# Reshaping a minibinder against a death-on-curing toxin

The binder covers a mostly helical surface on its target, a type II toxin-antitoxin system death-on-curing family toxin from Synechococcaceae. Leucine, isoleucine and valine side chains make the middle of this surface greasy, a patch of alanine and glycine lies beside them, and charged residues line the rim.

Target sequence: MPEPQWLDRDLVDALHDQSLRLHGGLAGVRDVHVLEAAIASPRNLWAYDGEENLFRLAAHLLVSLAKAHAYSDGNKRIAIISAVAFLGGNGIELSIGAGELVPQTIRAARCREQDRGVEEEAIALWLELSSRMSSS

Starting binder, 71 residues: NNDDGGDSAESQRILARYRLIFNTKLQLYPDSDGLETLIDEIVAFLRENGIDADEFRRDMTQRVEAKRLGQ

Every structure and every effect on binding described here is computed, not measured.

The binder's first helix supplies most of the interface, from Arg17 to Leu28, with Tyr29 in the following loop. Glu41 on helix 2 forms a salt bridge with target Arg21, and Arg63 on helix 3 forms another with target Glu93. Each candidate is made from, and compared with, the baseline, meaning the best design so far. Residues belong to the binder unless marked as the target's.

## 1. Q27M + R63K

The calculation disfavors Q27M + R63K. Met27 still rests against target Val84 and Glu93 but cannot reproduce glutamine's hydrogen bond to the backbone of target Leu94. Lys63 keeps the bridge to target Glu93, while Leu28 loses target Val84 and Glu41 loses its bridge to target Arg21. These losses plausibly add up, and the starting design remains the baseline.

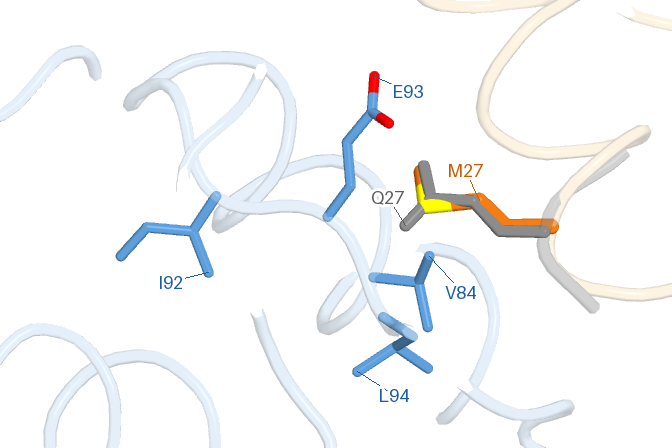
Q27M, with the old side chain in gray, the new one in orange, and target Val84, Glu93 and Leu94 in blue. Here and below, any dashes link polar atoms that lie close in one sampled model; a bond that most other predictions lack is treated as absent in the text.

## 2. Y18L + L28I + Y29F

With Y18L + L28I + Y29F, the design is far less likely to bind, by the model. No reliable bound structure emerges, so only the old contacts offer clues. Tyr18 has no stable partner on the target, Leu28 nestles among target Ile80, Ile81, Val84 and Ala98, and Tyr29 meets target His23 and Ala98. Isoleucine branches closer to the backbone than leucine and may fit that hollow poorly.

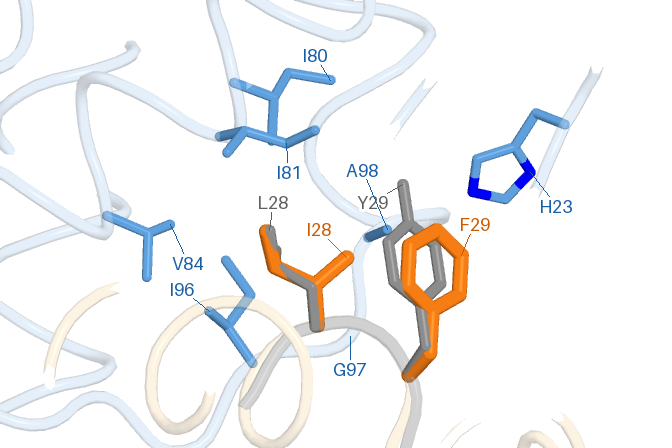
L28I + Y29F laid onto the baseline's pose, near target His23, Ile80, Ile81, Val84 and Ala98.

## 3. T24I + Q27I

T24I + Q27I is strongly disfavored, and its placement is uncertain. Thr24 ordinarily sits against target Ile81, Val84 and Ala85, where a larger side chain may be crowded. Isoleucine at 27 also lacks the amide that bonds to the backbone of target Leu94.

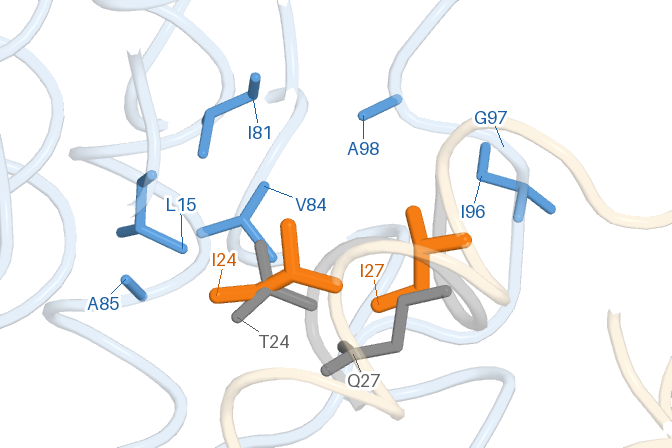
T24I + Q27I with target Ile81, Val84 and Ala85.

## 4. R17Y + I21L + E41D

The model rates R17Y + I21L + E41D much less likely to bind and cannot settle on a complex. Tyrosine lacks the charge that pairs Arg17 with target Asp8, leucine changes the shape presented to target Leu11 and Leu15, and aspartate has less reach toward target Arg21. Any of these could contribute.

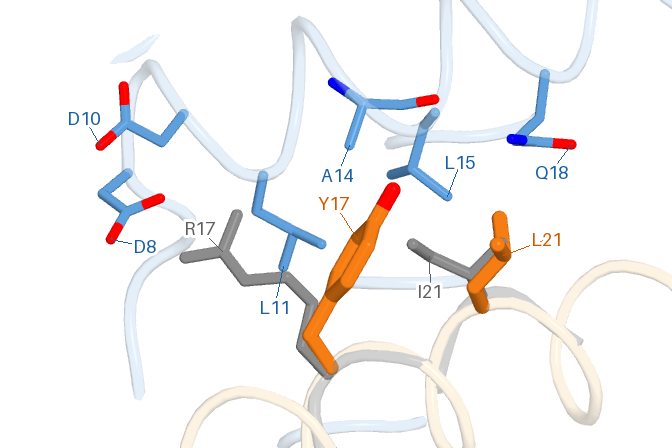
R17Y + I21L overlaid on the baseline's pose, beside target Asp8, Leu11 and Leu15.

## 5. T24L + K25F + R68L

T24L + K25F + R68L is disfavored by the calculation. In the baseline, Thr24 faces target Ile81, Val84 and Ala85, Lys25 leans on target Leu22, and Arg68 makes no lasting contact. All three substitutions add hydrophobic surface, but without a dependable structure their effects cannot be separated.

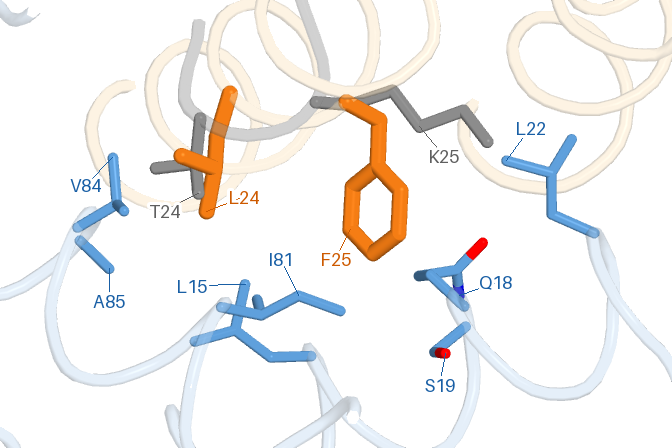
T24L + K25F among target Leu15, Leu22, Ile81 and Val84.

## 6. L20P + L28Y + L38Q

Predicted binding becomes far less likely with L20P + L28Y + L38Q, and the new contacts are unresolved. Leu20 covers target Ala85, Gly88 and Gly89, and proline there probably distorts the helix. Tyrosine may overfill the space around Leu28, whereas Leu38 has only a glancing contact with target Gln18 to lose.

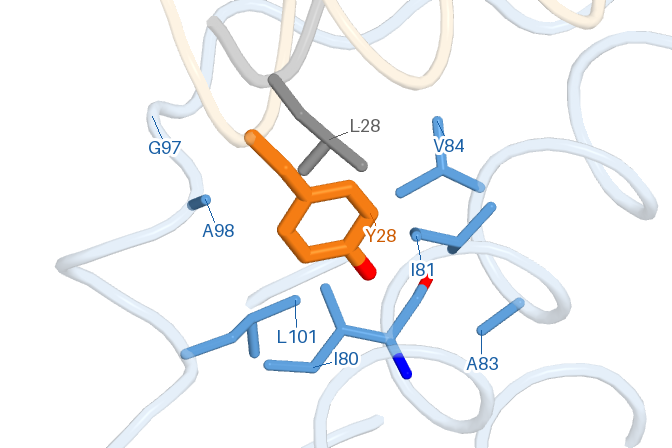
L28Y placed on the baseline's pose, with target Ile80, Ile81, Val84 and Ala98.

## 7. L20M + K25V + K67F

The calculation heavily disfavors L20M + K25V + K67F and gives no trustworthy arrangement. Methionine is a more flexible cover for the target's alanine and glycine patch. Valine is a poor helix former and may fall short of target Leu22, which Lys25 reaches. Lys67 has no persistent contact to begin with.

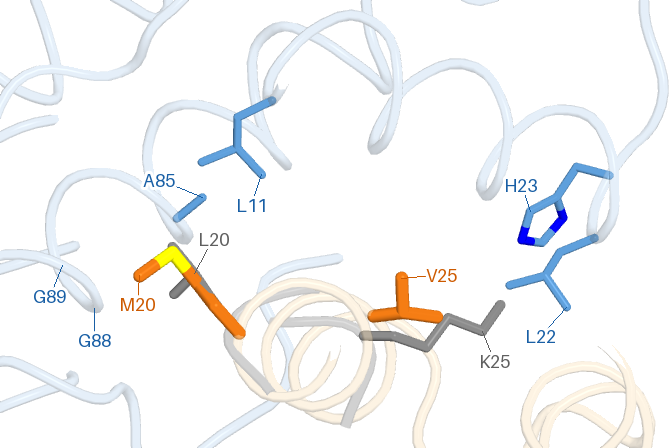
L20M + K25V near target Leu22, Ala85, Gly88 and Gly89.

## 8. L28Q + K67W

L28Q + K67W is much less likely to bind, by the model, which leaves its position in doubt. Because Lys67 does not engage the target, suspicion falls on position 28. Glutamine would bring a polar amide among target Ile80, Ile81 and Val84, whose side chains cannot hydrogen-bond to it.

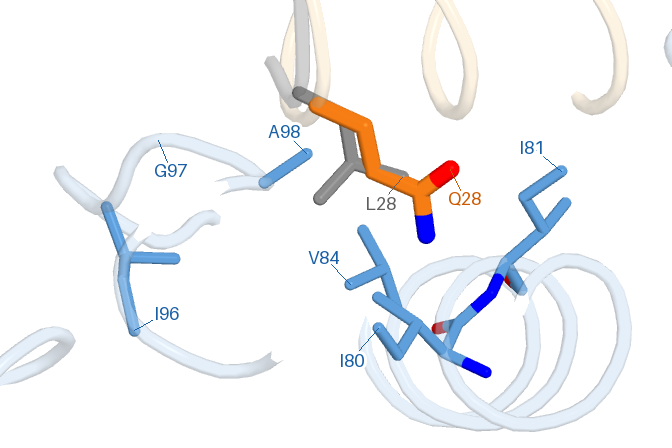
L28Q superposed on the baseline's pose, facing target Ile80, Ile81 and Val84.

## 9. K25F + R63K

K25F + R63K is strongly favored by the calculation, and both substitutions enter the new baseline. Where Lys25 meets only target Leu22, Phe25 contacts target Leu15, Gln18, Ser19, Leu22 and Ile81. The ring appears to fill a recess between target helices, burying nonpolar surface without burying a charge.

Lys63 gives up the bridge to target Glu93, so the ring is the likelier source of the gain, although it is not tested alone. K25F also appears in the disfavored fifth candidate, which suggests that accompanying substitutions can mask a useful one.

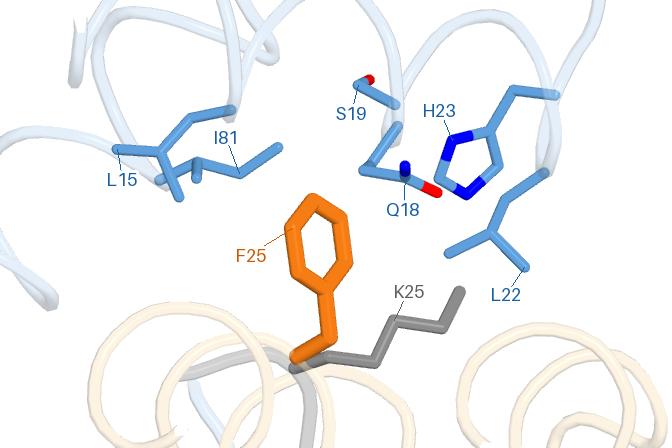
K25F with target Leu15, Gln18, Ser19, Leu22 and Ile81.

## 10. D33S + K63R + E65K

By the model, D33S + K63R + E65K is more likely to bind, and it becomes the baseline. Restoring Arg63 restores the salt bridge with target Glu93, perhaps because arginine's broad charged group holds a carboxylate more readily than lysine does. Positions 33 and 65 have no stable target contact before or after, so contacts cannot explain any share they have in the gain.

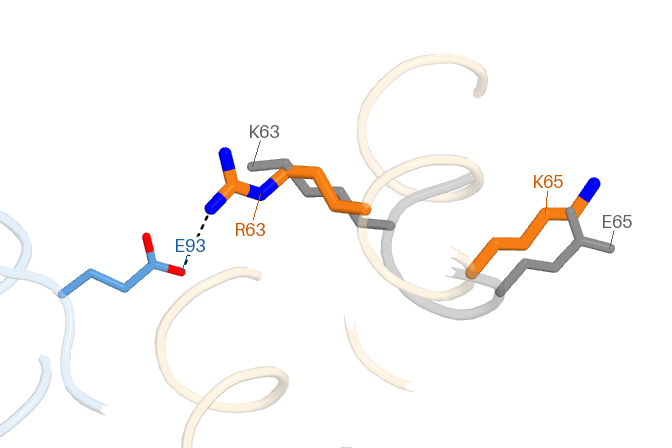
K63R + E65K shown with target Glu93.

## 11. R17K + L38F

R17K + L38F leaves the predicted chance of binding about the same and is not carried forward. Lys17 stays against target Leu11 but loses the bridge to target Asp8. Phe38 rests on target Gln18, as Leu38 does in the current baseline. The effects may both be small, or they may cancel.

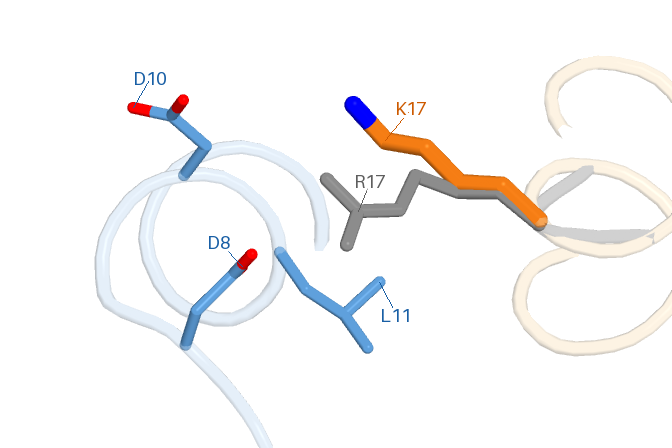
R17K beside target Asp8, Asp10 and Leu11.

## 12. L20H + I21M + L28Y

L20H + I21M + L28Y is sharply disfavored, with no convincing complex. It alters aliphatic residues that face target Ala85, Leu15 and Ile80, respectively. Polar rings at 20 and 28 may suit these nonpolar sites badly, and tyrosine could disturb the baseline's hydrogen bond between the backbones of Leu28 and target Ala98.

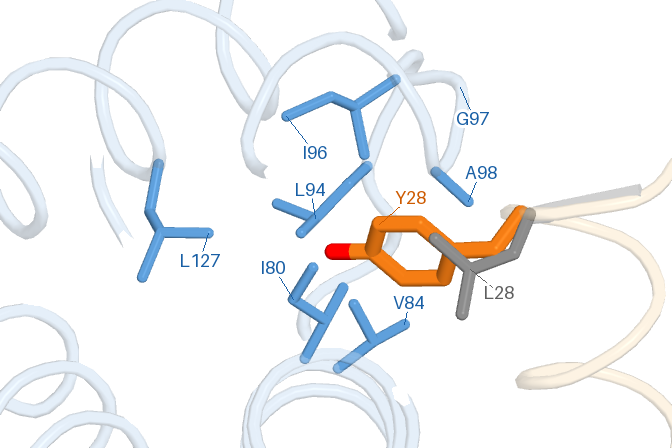
L28Y laid over the baseline's pose, near target Ile80, Val84, Ile96 and Ala98.

## 13. F25T + Q27Y

The model makes F25T + Q27Y far less likely to bind. Thr25 only grazes target Gln18 and Leu22, vacating the recess. Tyr27 trades the hydrogen bond to target Leu94 for bonds to the backbone of target Ile96 and Ala98. Meanwhile Thr24 loses target Ile81, and Leu28 loses target Val84 and its backbone bond to target Ala98. New hydrogen bonds at the edge apparently cannot repay lost packing in the center.

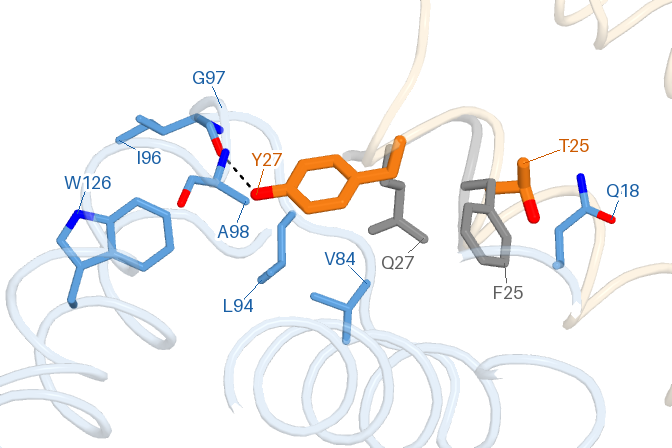
F25T + Q27Y with target Gln18, Val84, Leu94, Ile96 and Ala98.

## 14. R17E + F25I

R17E + F25I is disfavored by a wide margin and cannot be placed reliably. Glutamate would put a negative charge near target Asp8, turning attraction into likely repulsion. Isoleucine probably cannot span the recess from target Leu22 to Ile81 as Phe25 does.

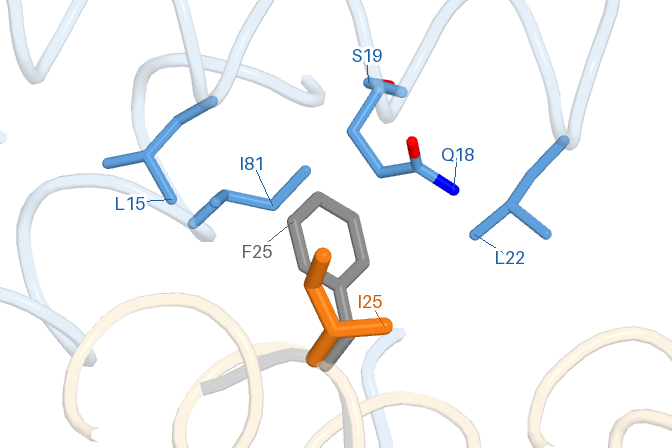
F25I set onto the baseline's pose, among target Leu15, Gln18, Leu22 and Ile81.

## 15. R17Y + L20H

For R17Y + L20H, the model finds binding much less likely and the geometry unclear. Tyrosine cannot form the salt bridge with target Asp8, and histidine is a more polar cover for target Ala85, Gly88 and Gly89. The eleventh candidate loses the same bridge without an overall penalty, so altered packing may matter more here.

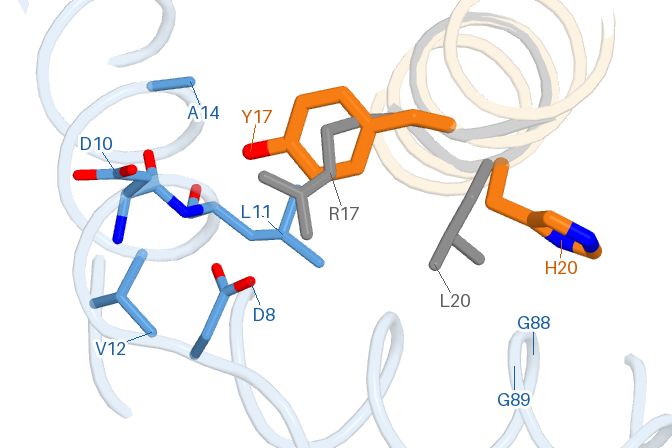
R17Y + L20H overlaid on the baseline's pose, with target Asp8, Leu11, Gly88 and Gly89.

## 16. F25K + L28F + E41D

The calculation strongly disfavors F25K + L28F + E41D, and its contacts remain uncertain. Lysine removes the ring from the recess, while aspartate shortens the side chain that reaches target Arg21. A ring at 28 does not compensate and may itself crowd target Ile80 and Val84.

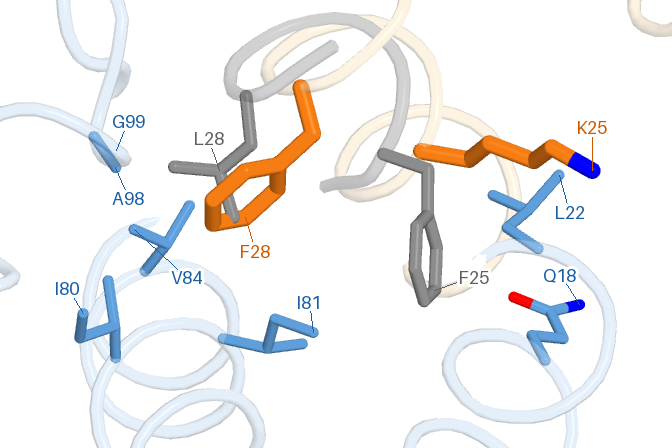
F25K + L28F near target Gln18, Leu22, Ile80 and Val84.

## 17. F25I + Q27H + G34M

F25I + Q27H + G34M is far less likely to bind, by the model. Of the ring's partners, Ile25 keeps only target Gln18, so hydrophobicity alone seems insufficient. His27 shifts to target Leu94 and Ser95 and bonds to the backbone of target Ile96, while Met34 settles against target Leu22, which glycine hardly reaches. Thr24 exchanges target Ile81 for target Leu15, and Leu28 loses its backbone bond to target Ala98, suggesting that the helix sits differently.

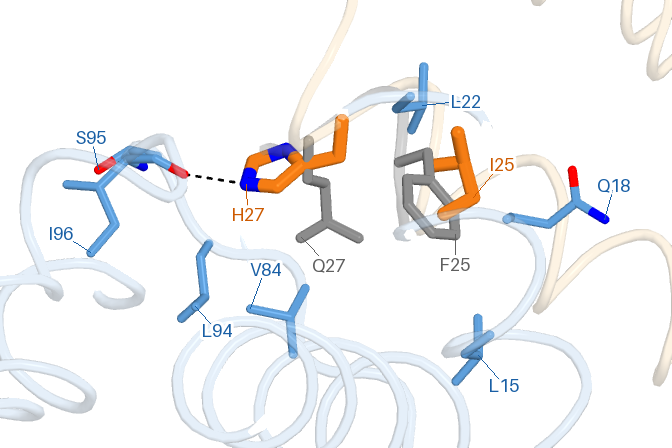
F25I + Q27H with target Gln18, Leu94, Ser95 and Ile96.

## 18. L20W + T24L + Y29F

L20W + T24L + Y29F is heavily disfavored by the calculation. Trp20 reaches target Leu11 but leaves target Gly88 and Gly89, and Leu24 loses target Ile81, which Phe29 picks up. Glu41 adds packing against target Arg21, yet Arg17 loses its salt bridge and Gln27 leaves target Val84 and Glu93. Extra bulk at 20 and 24 may keep the helix from lying close.

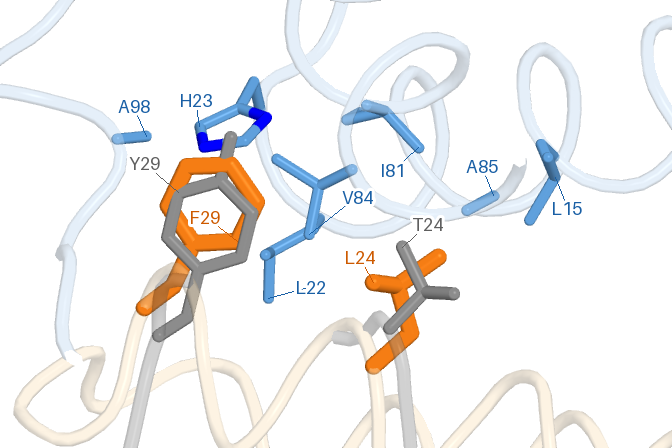
T24L + Y29F among target Leu22, His23, Ile81, Val84 and Ala85.

## The resulting design

The tenth candidate is the best overall and is far more likely to bind than the start, by the model. It carries K25F + D33S + E65K, with position 63 back to arginine, and its interface is predicted with confidence.

Final sequence: NNDDGGDSAESQRILARYRLIFNTFLQLYPDSSGLETLIDEIVAFLRENGIDADEFRRDMTQRVKAKRLGQ

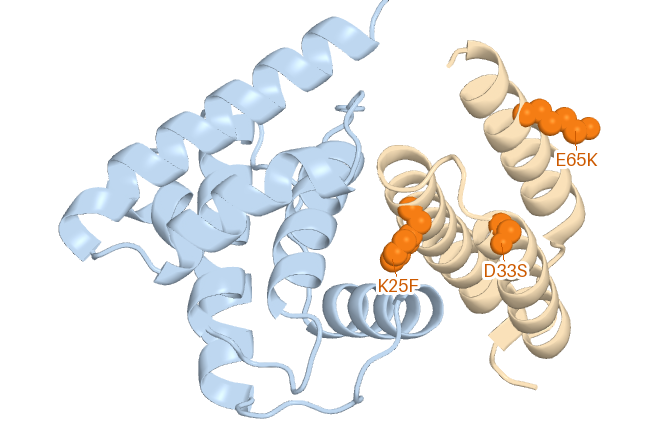
The whole final complex, with the target in pale blue, the binder in pale orange, and the side chains changed by K25F + D33S + E65K as orange spheres.

## What this target wants from a binder

The predictions favor a closely fitting helix with phenylalanine at 25, lodged among target Leu15, Gln18, Ser19, Leu22 and Ile81. Around it they favor moderately sized aliphatic side chains: Leu20 over the alanine and glycine patch, Ile21 against target Leu11 and Leu15, and Leu28 beside target Ile80 and Val84. Compact Thr24 lies in the middle, Gln27 bonds to the backbone of target Leu94, and Tyr29 covers target Leu22 and His23.

At the rim, the favored design matches charges, pairing Arg17 with target Asp8, Glu41 with target Arg21 and Arg63 with target Glu93, though the first of these bridges appears dispensable.

Because substitutions come in groups, the warnings reflect patterns rather than isolated effects. The predictions favor avoiding small, branched or charged replacements for Phe25, extra bulk at 24, rings or polar groups at 20 and 28, replacements for Gln27, and proline within the binding helix.